Mutating a nanobody against a halobacterial ArsR-type protein

The target is an HTH arsR-type domain-containing protein from Halobacteria, possibly a single domain of it: MATTQAPDEEAYADGTPIVELLGDSARVKLLSVFAGKRSREFTISELAENAGISRKSVYNHVDELVEFGVAQPIEAGSGTRYRTAETAVAQKLFELDGVTLQRLVE

The starting nanobody, numbered sequentially along its chain: QVQLQESGGGLVQAGGSLRLSCAASGSTSGIKRMGWYRQAPGKQREFVAISYGEQLVYAGSVKGRFTISRDNAKNTVYLQMNSLEPEDTAVYYCNVLRRKVQYWGQGTQVTVSA

The predicted pose of the binder on its target:
Amino acid sequence: MATTQAPDEEAYADGTPIVELLGDSARVKLLSVFAGKRSREFTISELAENAGISRKSVYNHVDELVEFGVAQPIEAGSGTRYRTAETAVAQKLFELDGVTLQRLVE
Amino acid sequence: QVQLQESGGGLVQAGGSLRLSCAASGSTSGIKRMGWYRQAPGKQREFVAISYGEQLVYAGSVKGRFTISRDNAKNTVYLQMNSLEPEDTAVYYCNVLRRKVQYWGQGTQVTVSA
């Protein structure tokens, strides 16, 4: 029988300014991770942990985010990793995250 | 349940510097937003600086003079306050957001004399 417990750790994407602004969906949660953590490289599992979604959901959405220029794949010896892309789209996303945060805390 | 302990306040002459610290204890896993607010006598509490992910945001009145930073290994956030002015005199409060609940320290007094 499953035990219901509060999580020990909140996922990064839970309650971020972008999720609060745009809605609580798997795609937006993943988008929020790339907006807020631009200096990181991620495996699929690390994206799932940070976004608070399943690995399957990450797999279903990550190629779309690459296509839009939010994320970029990086080939590594242990498989594909992802980081925030170096595009105008990704830059504006970071800026949106920041100004939304500022508005919410003022 | 997060408990916050501020330190580093005190009396300083205008133009001086202080470094505030705030250590979080208790249920600290998953803290992603930490920051500082302040309240001067007779005024409402105001935002000073917030660290959230790779975002660092500052109130306009302190931008360029104050720097927020974190030591993740110690669950501690710092506020480096340079070029202090008498108008910075206030009780400074550490603030943490965890699971949509805000936690507050008891505050540390900063007094800047002319």

All structures and binding effects described here are computed predictions, not measurements.

The first candidate changes E to I at position 54 and R to I at position 99. Binder E54, in CDR2, hydrogen-bonds to the target's G36, R38 and S39, and R99, in CDR3, to the backbone of target residues P7, D8 and E10. Is the prediction a gain, a loss or no change?

Result: A large predicted loss, with no reliable pose. Isoleucine has no side-chain hydrogen bonds to offer either site, though either mutation could be responsible. The starting design remains the parent, the best design so far.

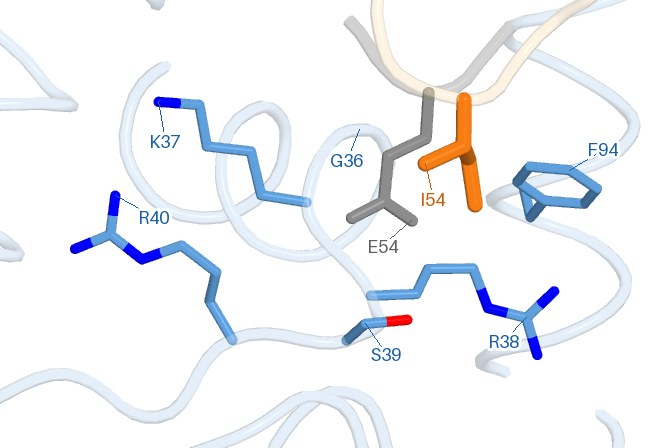
E to I at position 54 near target G36 to R40, with the old side chain gray, the new one orange and target residues blue. These views use one predicted model apiece and draw its polar contacts as dashes; the text goes by what most predictions agree on, which may be fewer bonds.

The next candidate has R to Y at position 33 and Y to H at position 52. Binder R33, in CDR1, grazes target L101 and V105. Y52, in CDR2, lies against target T16, P17 and L101 and hydrogen-bonds to the G15 backbone. Is this variant expected to bind worse?

Result: No, about equally, so the parent stays. Y33 makes no lasting contact, while H52 rests on target Y12, T16 and L101. A smaller aromatic ring seems an adequate substitute.

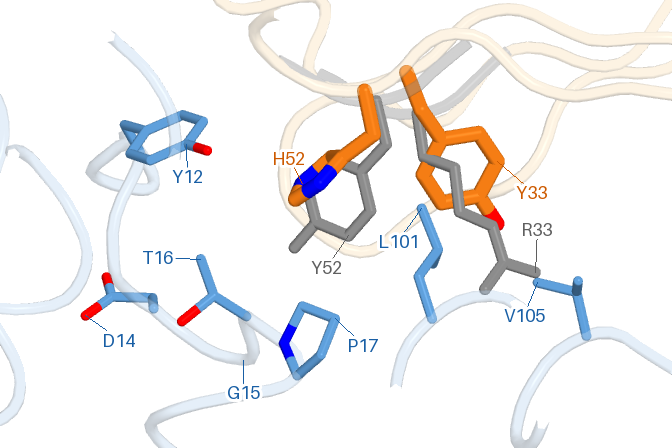
Y to H at position 52 and R to Y at position 33, with target Y12, T16, P17, L101 and V105.

Now take G to L at position 53 and R to Y at position 99. Binder G53, in CDR2, sits just within reach of target Y12 and G36, and R99 bonds to the target's N-terminal loop. Is this variant predicted to be the better binder?

Result: No, predicted much worse, and it is dropped. No dependable pose emerges, so crowding by either bulky side chain is only a guess.

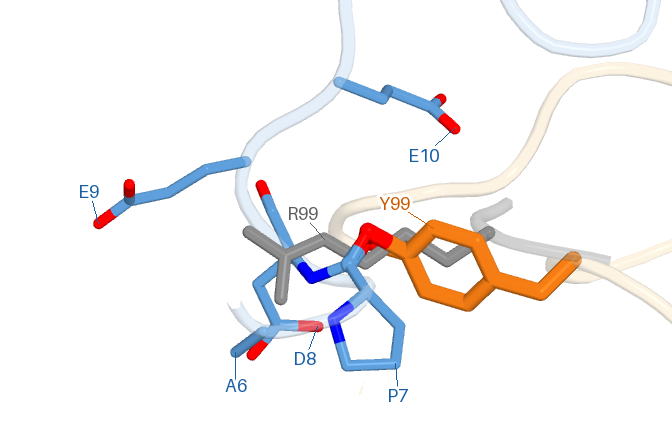
R to Y at position 99, beside target A6 to E10.

Consider G to S at position 30 and K to N at position 100. Binder G30, in CDR1, has no consistent target contact, and K100, in CDR3, only brushes target E10 and E20. Do these mutations bring a predicted gain, loss or no change?

Result: No real change is predicted, and the parent stays. S30 remains clear of the target and N100 just reaches E10. Both positions probably contribute little in this parent.

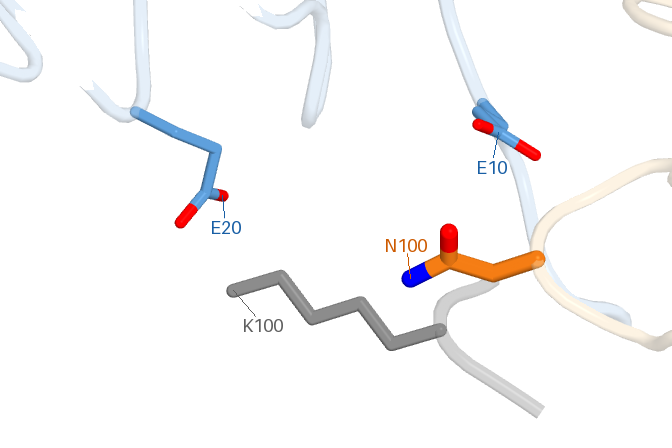
K to N at position 100, with target E10 and E20.

Another candidate pairs R to G at position 33 with E to D at position 54. Binder R33 hardly reaches the target, whereas E54 is held against the target's G36 to S39 stretch. Will the model have this variant binding worse?

Result: No, better, and it becomes the parent. G33 makes no lasting contact. D54 keeps the hydrogen bonds to target G36, R38 and S39 and now also presses against G36. The shorter acid may seat its carboxylate more snugly in this positively charged loop, although removing R33 could also help.

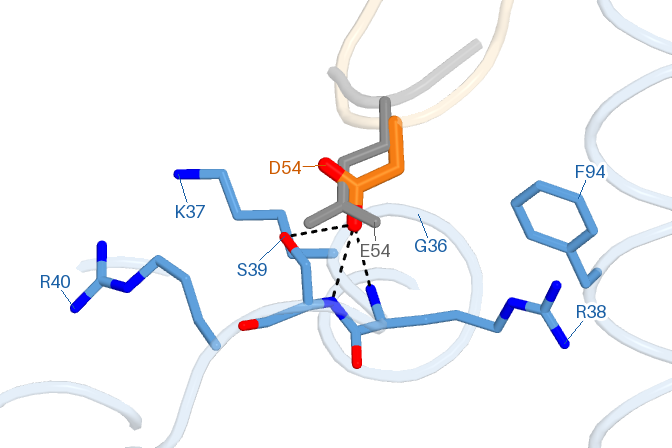
E to D at position 54, against target G36 to R40 and F94.

On this parent, try Y to I at position 52 and R to I at position 99. Binder Y52 covers target Y12, T16, P17 and L101, while R99 bonds to target P7 and E10. Does the prediction make this the better binder?

Result: No, predicted far worse, so neither mutation is kept. Of those target residues, I52 reaches only L101 and I99 only E10. Binder K32 also loses its salt bridge to target E10. A short branched side chain probably cannot span the surface that the ring covers.

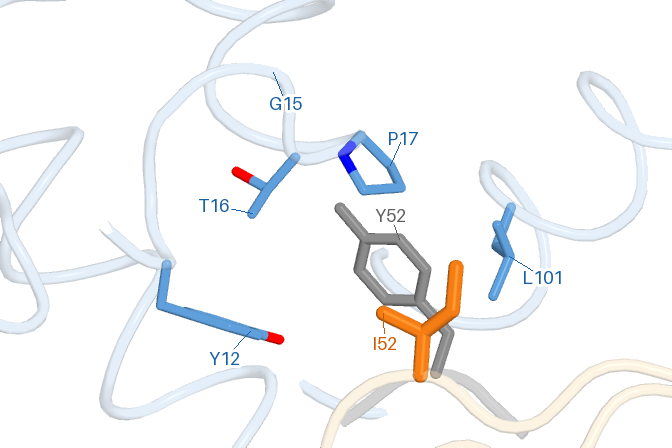
Y to I at position 52, with target Y12, G15, T16, P17 and L101.

Next come G to W at position 53 and R to N at position 98. Binder G53 lightly touches target Y12 and G36, and R98, in CDR3, forms a salt bridge with target D8. Is the computed effect a gain, a loss or no change?

Result: A predicted loss, and the parent stands. W53 lies against target Y12 and K37, but binder Y52 leaves Y12 and T16, and D54 loses its backbone bond to G36. The large ring may wedge CDR2 away. N98 also gives up the salt bridge.

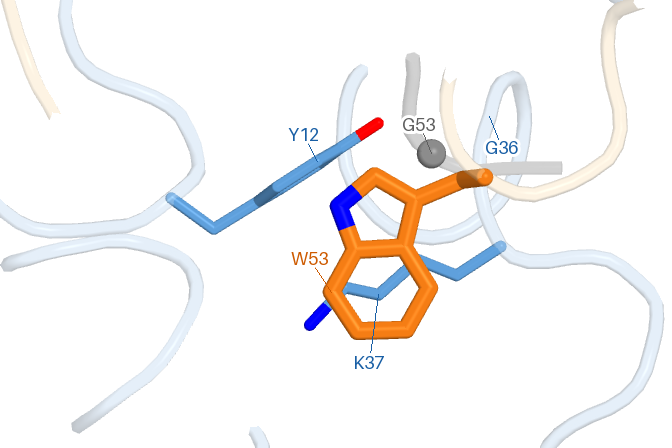
G to W at position 53, with target Y12, G36 and K37.

This candidate combines G to A at position 30, D to N at position 54 and R to Q at position 98. Binder G30 is free of the target, D54 bonds to the target's G36 to S39 stretch, and R98 pairs with target D8. Is it expected to bind worse?

Result: Yes, far worse in the prediction, and it is discarded. N54 keeps the bonds to the target backbone and meets F94, but loses the S39 side-chain bond and the K37 contact. Q98 lets go of D8, and A30 skims D8 and E10. Neutralizing the charges at 54 and 98 is a likely cost, though their shares are unknown.

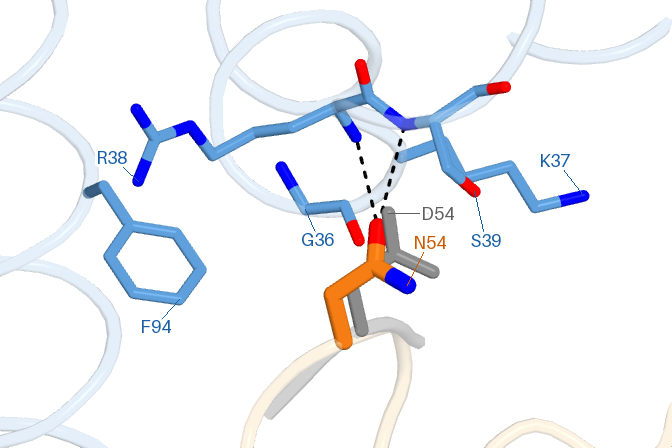
D to N at position 54, with target G36 to S39 and F94.

Suppose the mutations are D to E at position 54 and R to V at position 99. Binder D54 nestles against target G36 and K37, and R99 bonds to target P7 and E10. Is this variant predicted to bind better?

Result: No, predicted worse, so the parent is retained. E54 preserves the hydrogen bonds, while V99 merely leans on target E10 and the salt bridge from binder K32 disappears. Since position 33 stays glycine, this hints that aspartate contributed to the earlier gain, but valine could equally explain the drop.

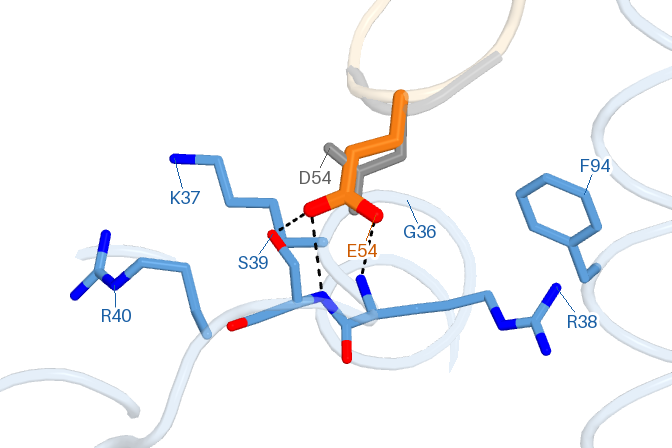
D to E at position 54, beside target G36 to R40 and F94.

Now combine D to Q at position 54, A to D at position 59 and R to F at position 99. Binder D54 and R99 bond to their respective target loops, and A59, in CDR2, only grazes target E106. Should we expect a gain, a loss or no change?

Result: A large predicted loss, with no trustworthy pose, and nothing is kept. Plausible causes include the missing carboxylate at 54, a new acid near target E106 and a bulky ring at 99.

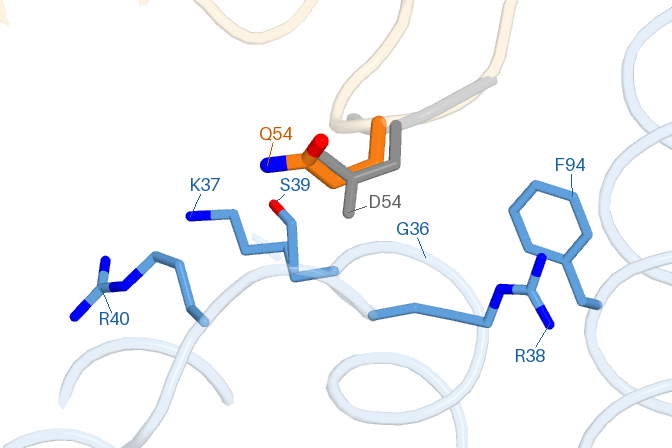
D to Q at position 54, laid onto the parent's pose, with target G36 to R40 and F94.

The following candidate has Q to L at position 55 and K to T at position 100. Binder Q55, in CDR2, lies along the target helix at F94, D97, G98 and L101, hydrogen-bonding to D97 and the F94 backbone. In this parent, K100 touches target E10 and D14 and bonds to E10 through its backbone. Is weaker binding predicted?

Result: Yes, much weaker, and the parent stays. L55 touches the same helix residues without the hydrogen bonds, and T100 loses steady contact. Covering the helix may not be enough without the amide, though the lost lysine could matter too.

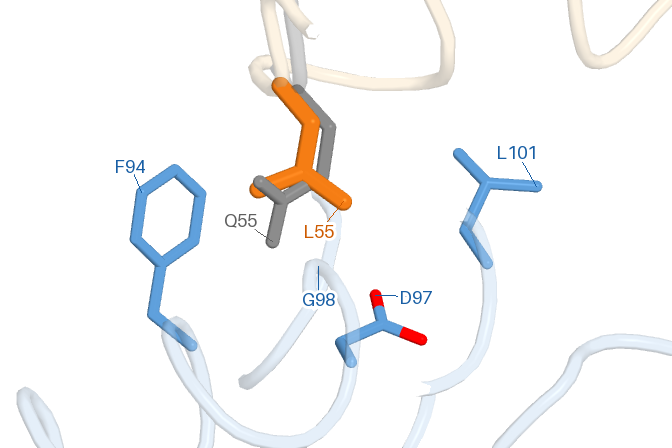
Q to L at position 55, against target F94, D97, G98 and L101.

Consider D to R at position 54, R to L at position 98 and K to G at position 100. Binder D54 sits by target K37 and R38, while R98 and K100 face target D8, E10 and D14. Is this the better binder in the prediction?

Result: No, predicted far worse, and it is rejected without a credible pose. Charge offers a likely explanation: R54 would confront a basic loop, while CDR3 loses positive charge beside an acidic one.

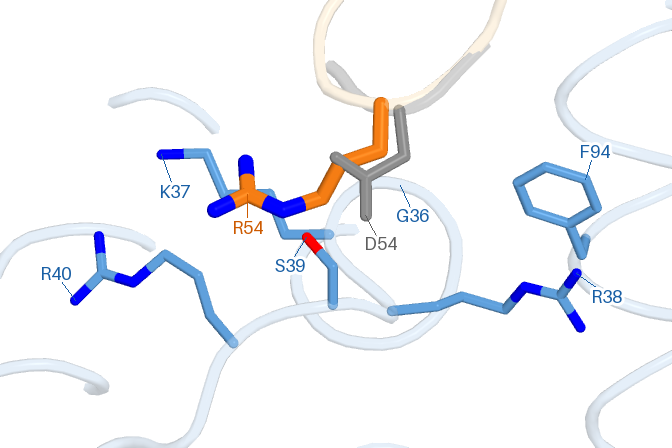
D to R at position 54, laid onto the parent's pose, with target G36 to R40 and F94.

Take G to S at position 53 with R to G at position 99. Binder G53 makes only faint contact with target Y12 and G36, and R99 bonds to target P7 and E10. Is a gain, a loss or no change predicted?

Result: A predicted gain, making this the new parent. S53 rests on target Y12 and hydrogen-bonds to the G36 backbone, so a small side chain apparently fills useful space. G99 has no steady contact, so the arginine is dispensable here. Binder K32 loses its E10 salt bridge and Y52 leaves Y12 and T16, which suggests those losses alone do not explain the earlier setbacks.

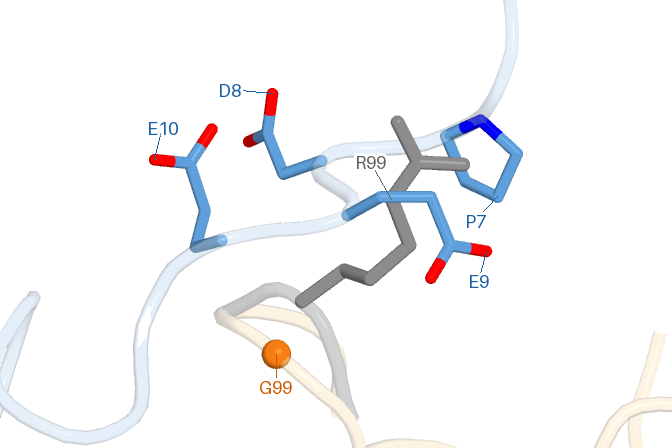
R to G at position 99, beside target P7 to E10.

This parent now receives D to Q at position 54, V to D at position 57 and A to H at position 59. Binder D54 bonds to the target's G36 to S39 stretch, V57 in CDR2 rests on target L101 and Q102, and A59 skims target E106. Is the variant expected to bind worse?

Result: Yes, predicted far worse, and it is set aside. Q54 bonds to target S39 and touches F94 but loses the bonds to the target backbone. D57 leaves L101 and brings negative charge close to E106, while H59 makes no lasting contact. A loosened loop and charge repulsion probably both count.

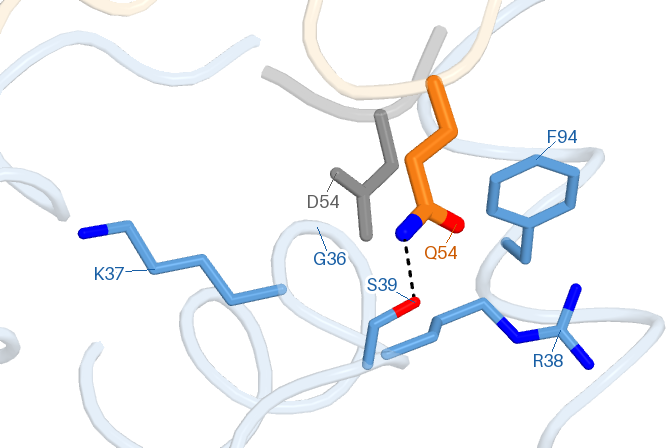
D to Q at position 54, with target G36 to S39 and F94.

Next are Y to N at position 52 and Y to P at position 58. Binder Y52 rests on target P17 and L101, and the backbone of Y58, in CDR2, hydrogen-bonds to target Q102. Is this variant predicted to be the better binder?

Result: No, predicted much worse, with no reliable pose, so the parent holds. Asparagine offers little nonpolar surface, and proline lacks a backbone NH and may distort the strand. Either could be the cause.

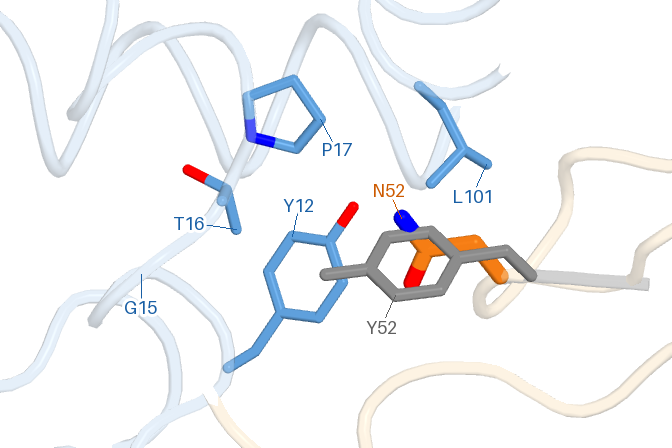
Y to N at position 52, with target Y12, G15, T16, P17 and L101.

Try S to N at position 53 and R to F at position 98. Binder S53 touches target Y12 and bonds to G36, while R98 in this parent only brushes target P7. Does the model give a gain, a loss or no change?

Result: A large predicted loss, and neither mutation is kept. N53 trades the G36 bond for one to target Y12, F98 settles on P7, and binder Q55 slips off L101. Asparagine may be too big for this spot, but the contacts do not explain so large a drop.

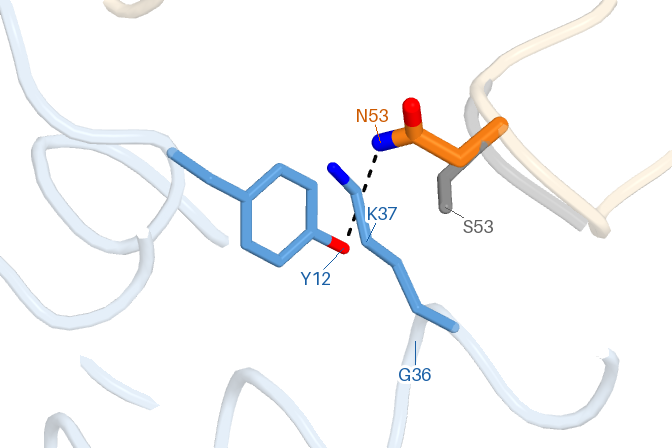
S to N at position 53, with target Y12, G36 and K37.

Now take S to G at position 29, S to A at position 53 and V to I at position 101. Binder S29, in CDR1, grazes target E9, S53 meets target Y12 and G36, and V101, in CDR3, has no steady contact. Is the variant predicted to bind worse?

Result: No, predicted better, and it becomes the parent. A53 keeps the Y12 contact without the G36 bond, suggesting that small size matters more than the hydroxyl. G29 and I101 only skim target E9 and D8. Binder D54 gains contact with target F94, and K100 with D14. No single mutation can be credited.

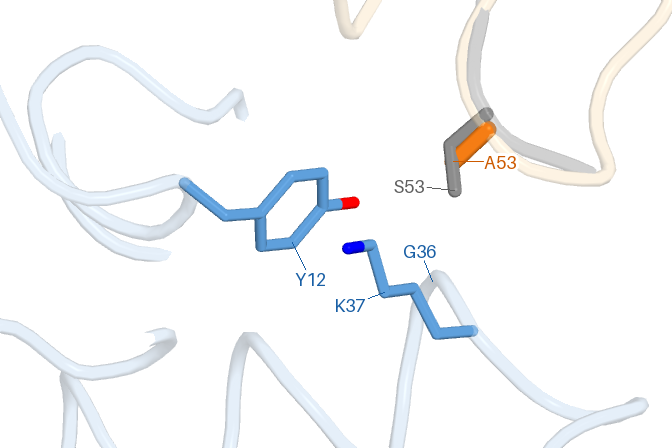
S to A at position 53, with target Y12, G36 and K37.

Consider G to Y at position 29, Y to W at position 52 and K to R at position 100. Binder G29 is at the edge of target E9, Y52 covers target P17 and L101, and K100 lies against target E10 and D14. Is better binding predicted?

Result: No, predicted far worse, so the parent stays. Y29 hydrogen-bonds to target E49, W52 adds T16, and R100 switches to a salt bridge with E20. These contacts look favorable and do not account for the loss, though the larger side chains may strain the fit.

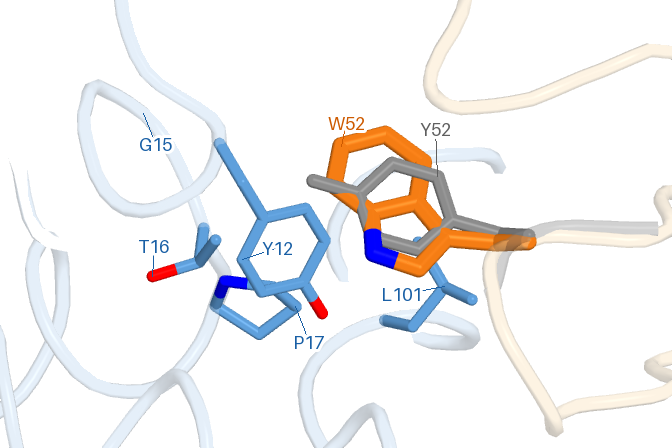
Y to W at position 52, with target Y12, G15, T16, P17 and L101.

That parent is the best design overall, predicted to bind far better than the start and with a confidently modelled interface. It carries G29, G33, A53, D54, G99 and I101: QVQLQESGGGLVQAGGSLRLSCAASGSTGGIKGMGWYRQAPGKQREFVAISYADQLVYAGSVKGRFTISRDNAKNTVYLQMNSLEPEDTAVYYCNVLRGKIQYWGQGTQVTVSA

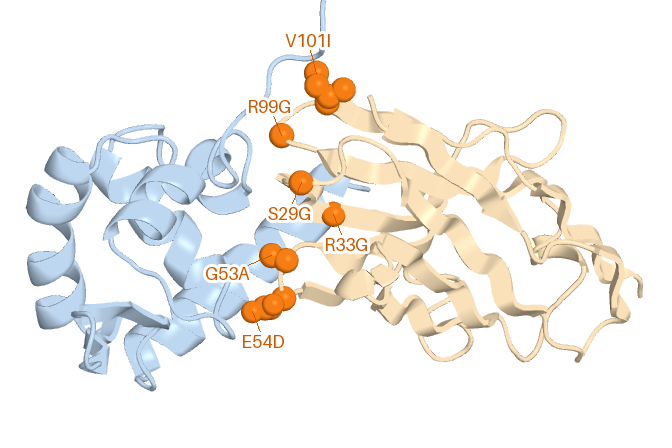
The final complex, with the target pale blue, the binder pale orange and side chains that differ from the start as orange spheres.

The predictions favor an interface built around CDR2. Binder position 54 does best with an acid, probably aspartate, bonding to the target's G36 to S39 stretch. Position 53 suits a small residue, alanine or serine, against target Y12. Position 52 favors a moderately sized ring, tyrosine or possibly histidine, over target L101 and its surroundings. Along the target's C-terminal helix, the favored design keeps the amide of Q55 at F94 and D97, nonpolar V57 on L101, and the Y58 backbone bond to Q102.

Around this core, binder K32 bonds to the backbone of target Y12 and D14, K100 lies against target E10 and D14, and framework F47 covers target V105 and E106. Glycine serves at binder positions 33 and 99.

The predictions disfavor neutral or positive residues at binder position 54, anything larger than serine at 53, bulky or branched hydrophobic residues at 99, acids near target E106 and proline at 58. Every candidate combines mutations, so these preferences are inferences from the overall pattern.